The target is a bacterial protein containing a helix-turn-helix-like domain, and the sequence used here may be just one domain of it. The site consists of helical surfaces and adjoining loop residues, which a nanobody meets with its three CDRs and part of its framework.

Target sequence: MNKNDLAKKLHDMYSNAPEGYQVAHIHLFGVKYADAIQRNHYKISEIVSLSGIRPSYATEVSKGIKLSKYVLPKN

Starting nanobody: DVQLVESGGGLVQAGGSLRLSCAASGFIFSFQNMYWGRQAPGKGREWVSGINPAGTLAAYAKSVKGRFTISRDNAKNTLYLQMNNLKPEDTALYYCARTGPDDPQKLYWGQGTQVTVSS

Co-folded model of the target and the binder:
């Protein structure tokens, strides 16, 4: 899964989130794709920029990646 | 000499439309993630929309999704914001921005164009 694929996943999860759940979906992205991001040494900030979402959301992706050590996504 | 020059602002009635333009120079526009932001009177600057270099992924703040459309013309080094169904709460100074080279979470902003929506 390359960097552009991850950026599209992030974009879609953010854009399709119900109102009030945008940040929850960003965290979920970090949980779901932590392994892909870390194994390929991708920069979080670059994935976020390529997705078109607010650049400061890189912090929320990082939180989701950290959370992935402790949780599994329901879906 | 990076320059971002916004234009197309003005006074419009609620329910109306405006198209903003941002002329970019001093960098390779087609390589840059580009953004629109806005600042209402007495408030902090907020992110409105962003678009990737190829123009294939665009994202929006929840408050403007479905009403605003970001686009770019890489041949003309120009960024656009089509604003439809404008509301009084959209009144703000609108800024074009690019990703900062030292901190990609911080944006480099233009000078802004005023949009005023009357009720």
């Amino acid at each position: 899964m390359n960097k552009n694929d991850l950026a599209k996943k992030l974009h879609d999860m953010y854009s399709n989130a119900p109102e009030g759940y945008q940040v929850a979906h960003i965290h979920l992205f970090g949980v779901k794709y932590a392994d892909a991001i870390q194994r390929n040494h991708y920069k979080i900030s670059e994935i976020v920029s390529l997705s078109g979402i607010r650049p400061s959301y890189a912090t929320e992706v990082s939180k989701g990646i950290k959370l992935s050590k402790y949780v599994l996504p329901k879906n | 000499d990076v320059q971002l020059v916004e234009s197309g602002g003005g006074l419009v009635q609620a329910g109306g439309s405006l198209r903003l333009s941002c002329a970019a120079s001093g960098f390779i526009f087609s390589f840059q993630n580009m953004y629109w932001g806005r600042q209402a009177p007495g408030k902090g600057r907020e992110w409105v929309s962003g678009i990737n270099p190829a123009g294939t992924l665009a994202a929006y703040a929840k408050s403007v999704k479905g009403r605003f459309t970001i686009s770019r013309d890489n041949a003309k080094n120009t960024l656009y914001l089509q604003m439809n169904n404008l509301k009084p709460e959209d009144t703000a100074l609108y800024y074009c921005a690019r990703t900062g080279p030292d901190d990609p979470q911080k944006l480099y902003w233009g000078q802004g164009t005023q949009v005023t929506v009357s009720s």

All structures and outcomes here are computed predictions, and none comes from an experiment. Residues are numbered sequentially along each chain, without an antibody numbering scheme. Each round makes one change to the parent, the best design so far.

Round 1 makes Gln105Glu in CDR3, and predicted affinity is far lower. The parent's glutamine rests against target Ser56 and Ala58, whereas the variant cannot be placed reliably on the target. Glutamate has nearly the same shape, so the cost may come from bringing a negative charge against uncharged residues, at least in this parent.

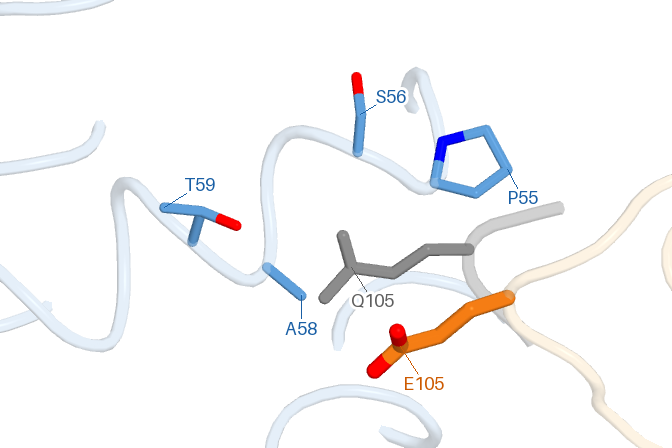
Gln105Glu laid onto the parent's pose, with the old side chain gray, the new one orange and target Pro55, Ser56, Ala58 and Thr59 blue. Only one of the repeated predictions is pictured each time, with dashes for its possible hydrogen bonds; the text follows the consensus of the predictions, so the two can differ.

In round 2, Asn33His in CDR1 is strongly disfavored by the calculation. Asparagine lies against target Ser49, and with histidine no dependable binding mode emerges. The ring may need more room than this spot offers.

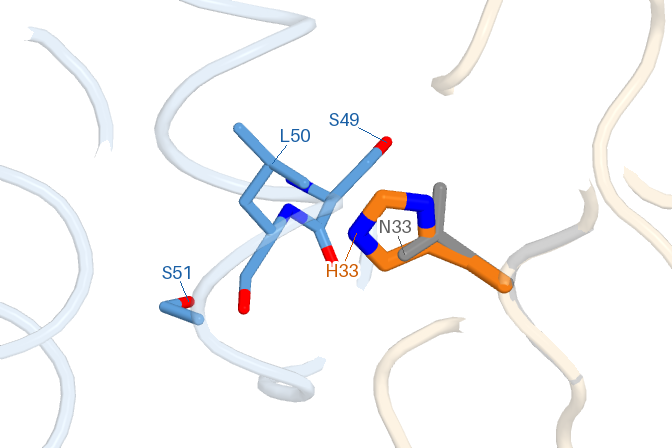
Asn33His laid onto the parent's pose, beside target Ser49, Leu50 and Ser51.

Round 3 tries Gln105His, which is predicted to diminish binding. The position of the nanobody becomes uncertain, so nothing definite replaces the glutamine's contacts with target Ser56 and Ala58. A rigid ring may follow this surface less easily than a flexible amide side chain.

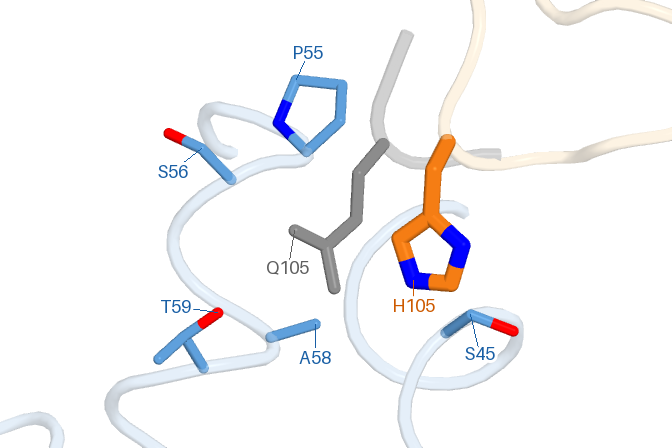
Gln105His with target Ser45, Pro55, Ser56, Ala58 and Thr59.

Gln32Glu, the CDR1 change of round 4, is computed to be favorable and is carried forward. Neither side chain makes lasting contact with the target, so the contacts do not explain the gain.

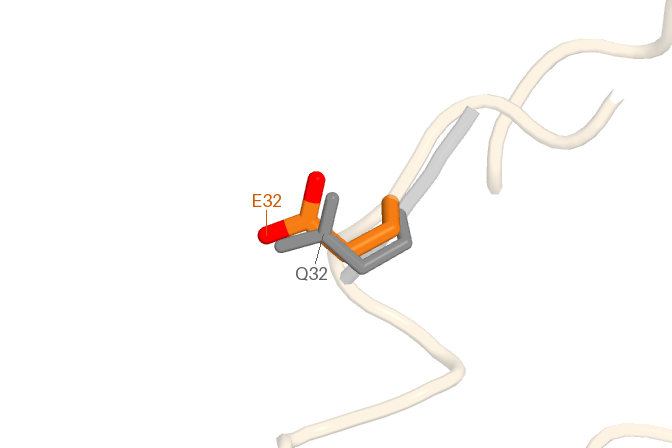
Gln32Glu, with no target residue near enough to draw.

Round 5 introduces Thr99Leu in CDR3, which is predicted to boost binding and joins the parent. Threonine has no stable partner on the target, but leucine reaches target Pro55, a residue already touched by binder Tyr35 and Leu107. The longer, nonpolar side chain probably fills out a hydrophobic cluster around the proline ring. Binder Asn33 also gains a hydrogen bond to target Ser49, which may contribute.

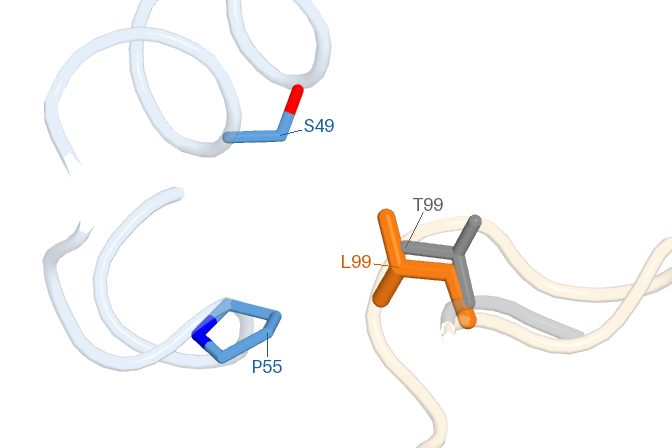
Thr99Leu with target Ser49 and Pro55.

With Asn33Ser in round 6, predicted affinity is higher, and this variant becomes the parent. Both residues sit against target Ser49 and hydrogen-bond to it, but serine bonds to its backbone. Elsewhere, binder Pro53 comes into contact with target Leu50, while binder Ala59 loses touch with target Gly52. A plausible reading is that the short hydroxyl side chain satisfies the target's main chain and lets the neighboring CDR2 settle against the helix.

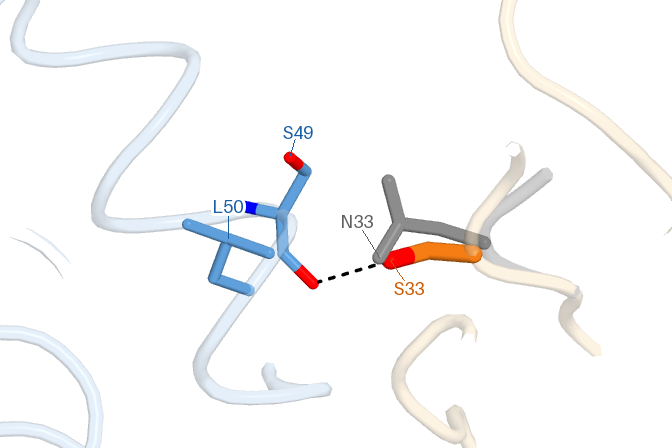
Asn33Ser with target Ser49 and Leu50.

Round 7 tests Ser33Leu, which is far inferior by the score. Leucine touches target Ser49, Gly52 and Pro55 but cannot make serine's hydrogen bond. Although binder Asn52 gains a bond to the backbone of target Leu50, binder Pro53, Pro104 and Gln105 lose their respective contacts with target Leu50, Ser45 and Ala58. The added bulk seems to buy local packing at the expense of the fit elsewhere.

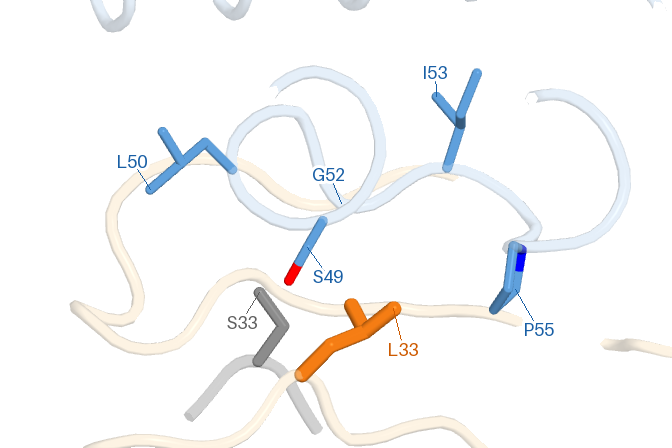
Ser33Leu with target Ser49, Leu50, Gly52, Ile53 and Pro55.

In round 8, Ser33Gln is computed to be highly unfavorable. Glutamine hydrogen-bonds to target Ser49 and to the backbone of target Ile53, and it lies against target Ser49 and Gly52. However, the bond to the Ser49 backbone is gone, as is the contact between binder Pro53 and target Leu50. Since this polar residue also fares badly, size is the likelier problem, and new hydrogen bonds do not appear to compensate.

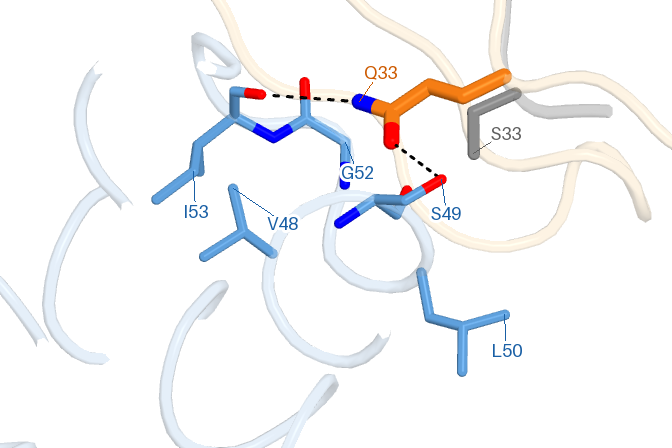
Ser33Gln with target Val48, Ser49, Leu50, Gly52 and Ile53.

Ser33Arg follows in round 9 and is predicted to diminish binding sharply. Where serine bonds to the backbone of target Ser49, arginine leaves the complex without a trustworthy arrangement. A long, charged side chain probably cannot fit where the two proteins come so close.

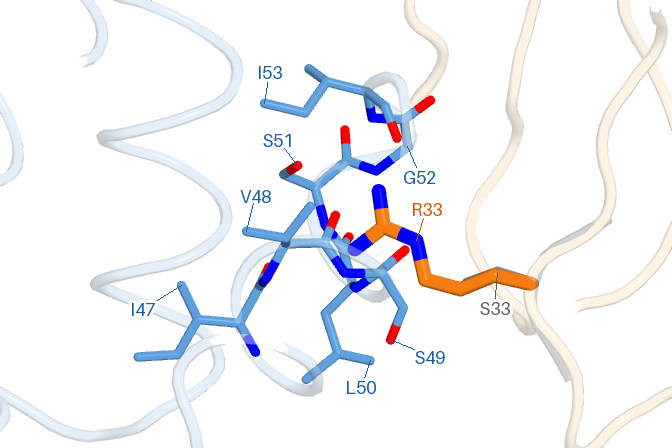
Ser33Arg laid onto the parent's pose, with target Ile47 through Ile53.

Round 10 applies Gln105Glu to the current parent, and predicted affinity is about the same, so glutamine stays. In this parent, glutamine touches target Ser56 and Ala58 and hydrogen-bonds to target Thr59, while glutamate keeps only the Ala58 contact. The same change is very costly in round 1, which suggests that the changes adopted since then make the interface less dependent on this position.

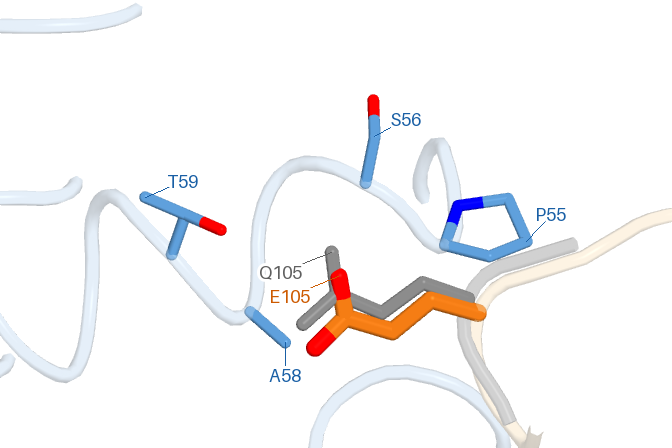
Gln105Glu with target Pro55, Ser56, Ala58 and Thr59.

In round 11, Ile28Thr in CDR1 is computed to be neutral and is not kept. Neither residue engages the target consistently, which fits the indifference to a smaller, more polar side chain.

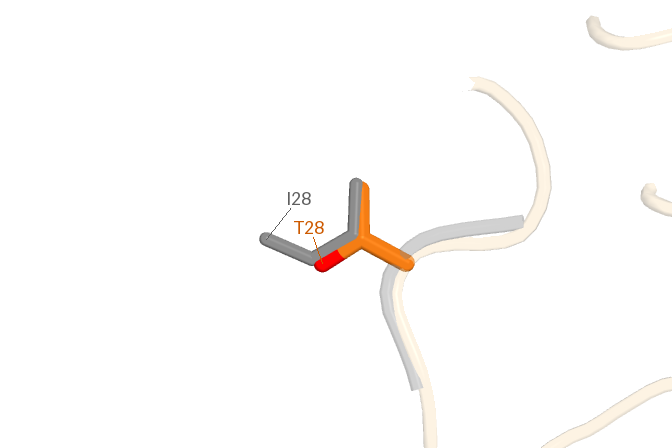
Ile28Thr, with no target residue close enough to show.

Round 12 makes Ile51Leu in CDR2, which is level with the parent by the score and is set aside. Both isomers only graze target Gly52, so moving the branch point of the side chain probably alters little that the target encounters.

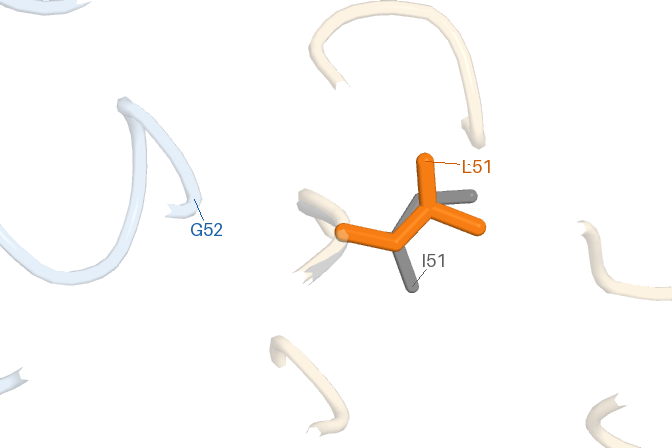
Ile51Leu with target Gly52.

Gly50Asn, in round 13, is heavily disfavored by the calculation. This CDR2 glycine just brushes target Gly52, yet the asparagine variant has no credible placement. Glycine may matter here for the space it leaves, with an added side chain crowding the target's loop or the binder's own neighboring residues. A faint contact therefore need not mean that a position is free to vary.

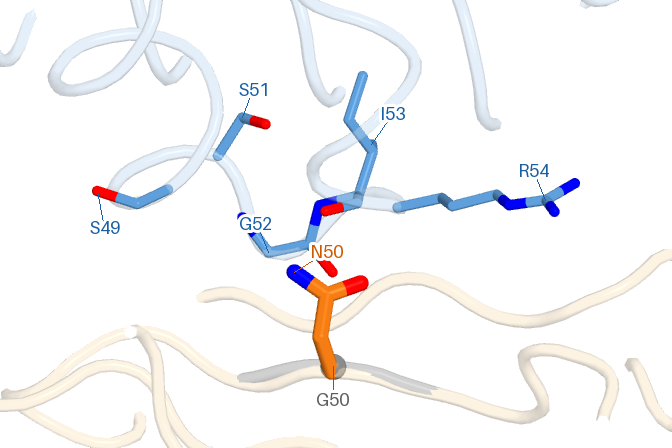
Gly50Asn laid onto the parent's pose, near target Ser49, Ser51, Gly52, Ile53 and Arg54.

Round 14 brings Lys106Glu in CDR3, and predicted binding is essentially unchanged, so the parent stands. Neither side chain holds a contact with the target, which may be why even a charge reversal passes unnoticed.

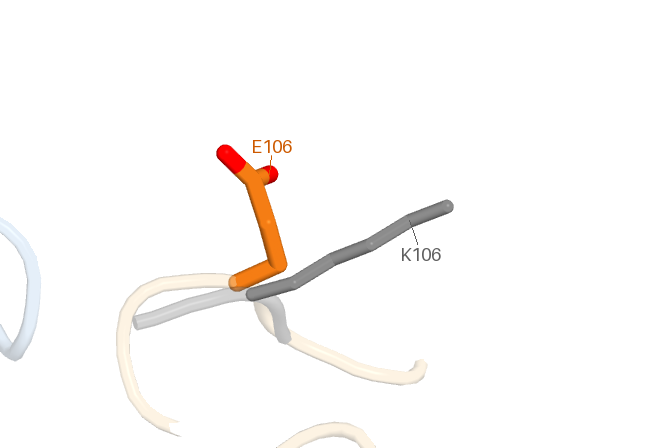
Lys106Glu, with no target residue within drawing range.

In round 15, Ala58Asp in CDR2 is neither favored nor disfavored by the calculation, and alanine is retained. Both residues hydrogen-bond to target His11 through their own backbone. Such a bond needs no particular side chain, which probably explains the tolerance.

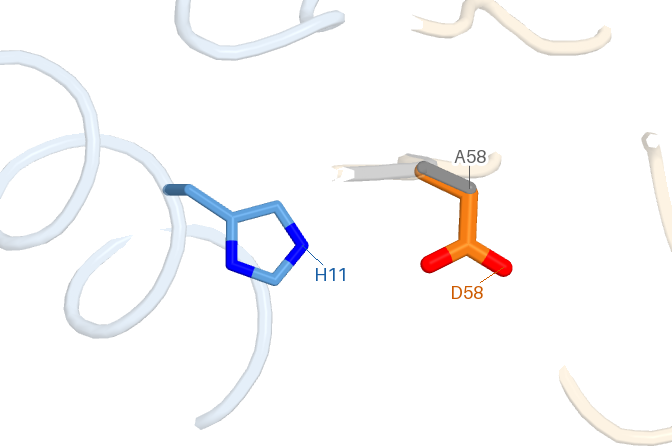
Ala58Asp with target His11.

Round 16 tries Ala59His in CDR2, and predicted affinity is much lower. Alanine nestles against target Tyr14 and Ile53, while the histidine variant yields no convincing complex. The likely reason is that a methyl group suits this hydrophobic spot and a larger, polar ring does not.

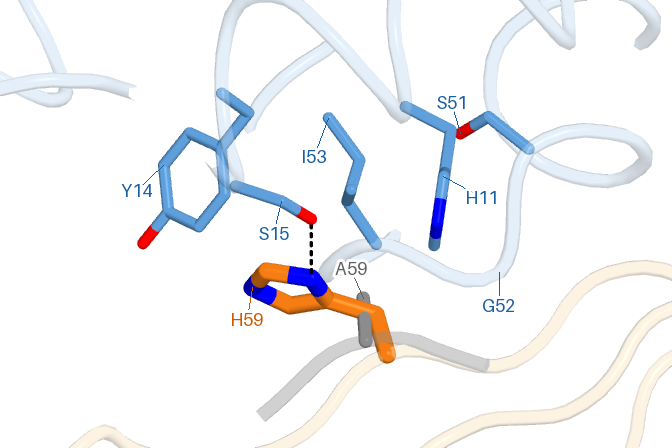
Ala59His with target His11, Tyr14, Ser15, Ser51, Gly52 and Ile53.

The best design overall is the parent established in round 6, Gln32Glu + Asn33Ser + Thr99Leu. Its predicted affinity is far higher than that of the starting nanobody, and its interface is modelled with confidence.

Final nanobody: DVQLVESGGGLVQAGGSLRLSCAASGFIFSFESMYWGRQAPGKGREWVSGINPAGTLAAYAKSVKGRFTISRDNAKNTLYLQMNNLKPEDTALYYCARLGPDDPQKLYWGQGTQVTVSS

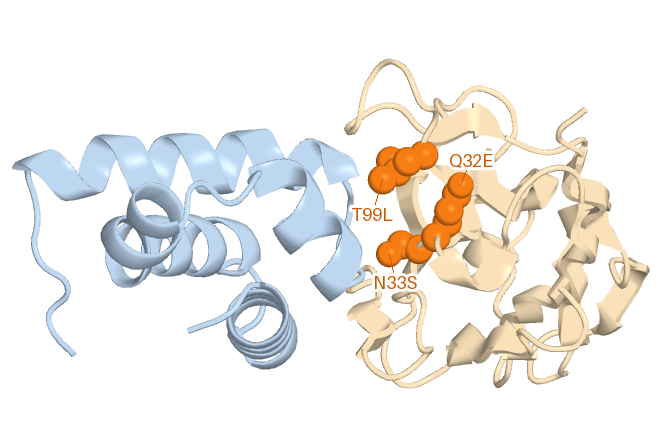
The whole final complex, with the target pale blue, the binder pale orange and the side chains from Gln32Glu + Asn33Ser + Thr99Leu as orange spheres.

The predictions favor a binder that fits closely against the target from Ser49 to Pro55, using small residues where the approach is tight. Among those tried, these are serine at binder position 33, bonded to the backbone of target Ser49, glycine at 50, and alanine at 59 against target Tyr14 and Ile53. Around target Pro55 they favor hydrophobic packing, supplied by binder Leu99 alongside Tyr35 and Leu107. Glutamine is the safest choice at binder position 105, facing target Ser56, Ala58 and Thr59, and glutamate is favored at 32 for reasons the contacts do not reveal.

Other binder residues carry the modelled interface but are never varied, so their preferences are untested. In the CDRs, Asn52 and Pro53 meet target Leu50, Leu57 lies on target Lys8, His11 and Ser51, and Pro104 touches target Ser45. In the framework, Trp47 covers target Tyr14, Ile53 and Arg54, and Lys62 forms a salt bridge with target Glu19. Hydrogen bonds link the backbone of binder Tyr60 to target Tyr14, and binder Lys65 to the backbone of target Ser15.

Binder positions 28, 51, 58 and 106 each accept the one substitution tried, without predicted gain. The calculations argue against histidine at 105, and tolerate glutamate there only in the improved parent. Above all, they disfavor added bulk at 33, 50 and 59, even when, as at 33, the larger side chain makes new contacts.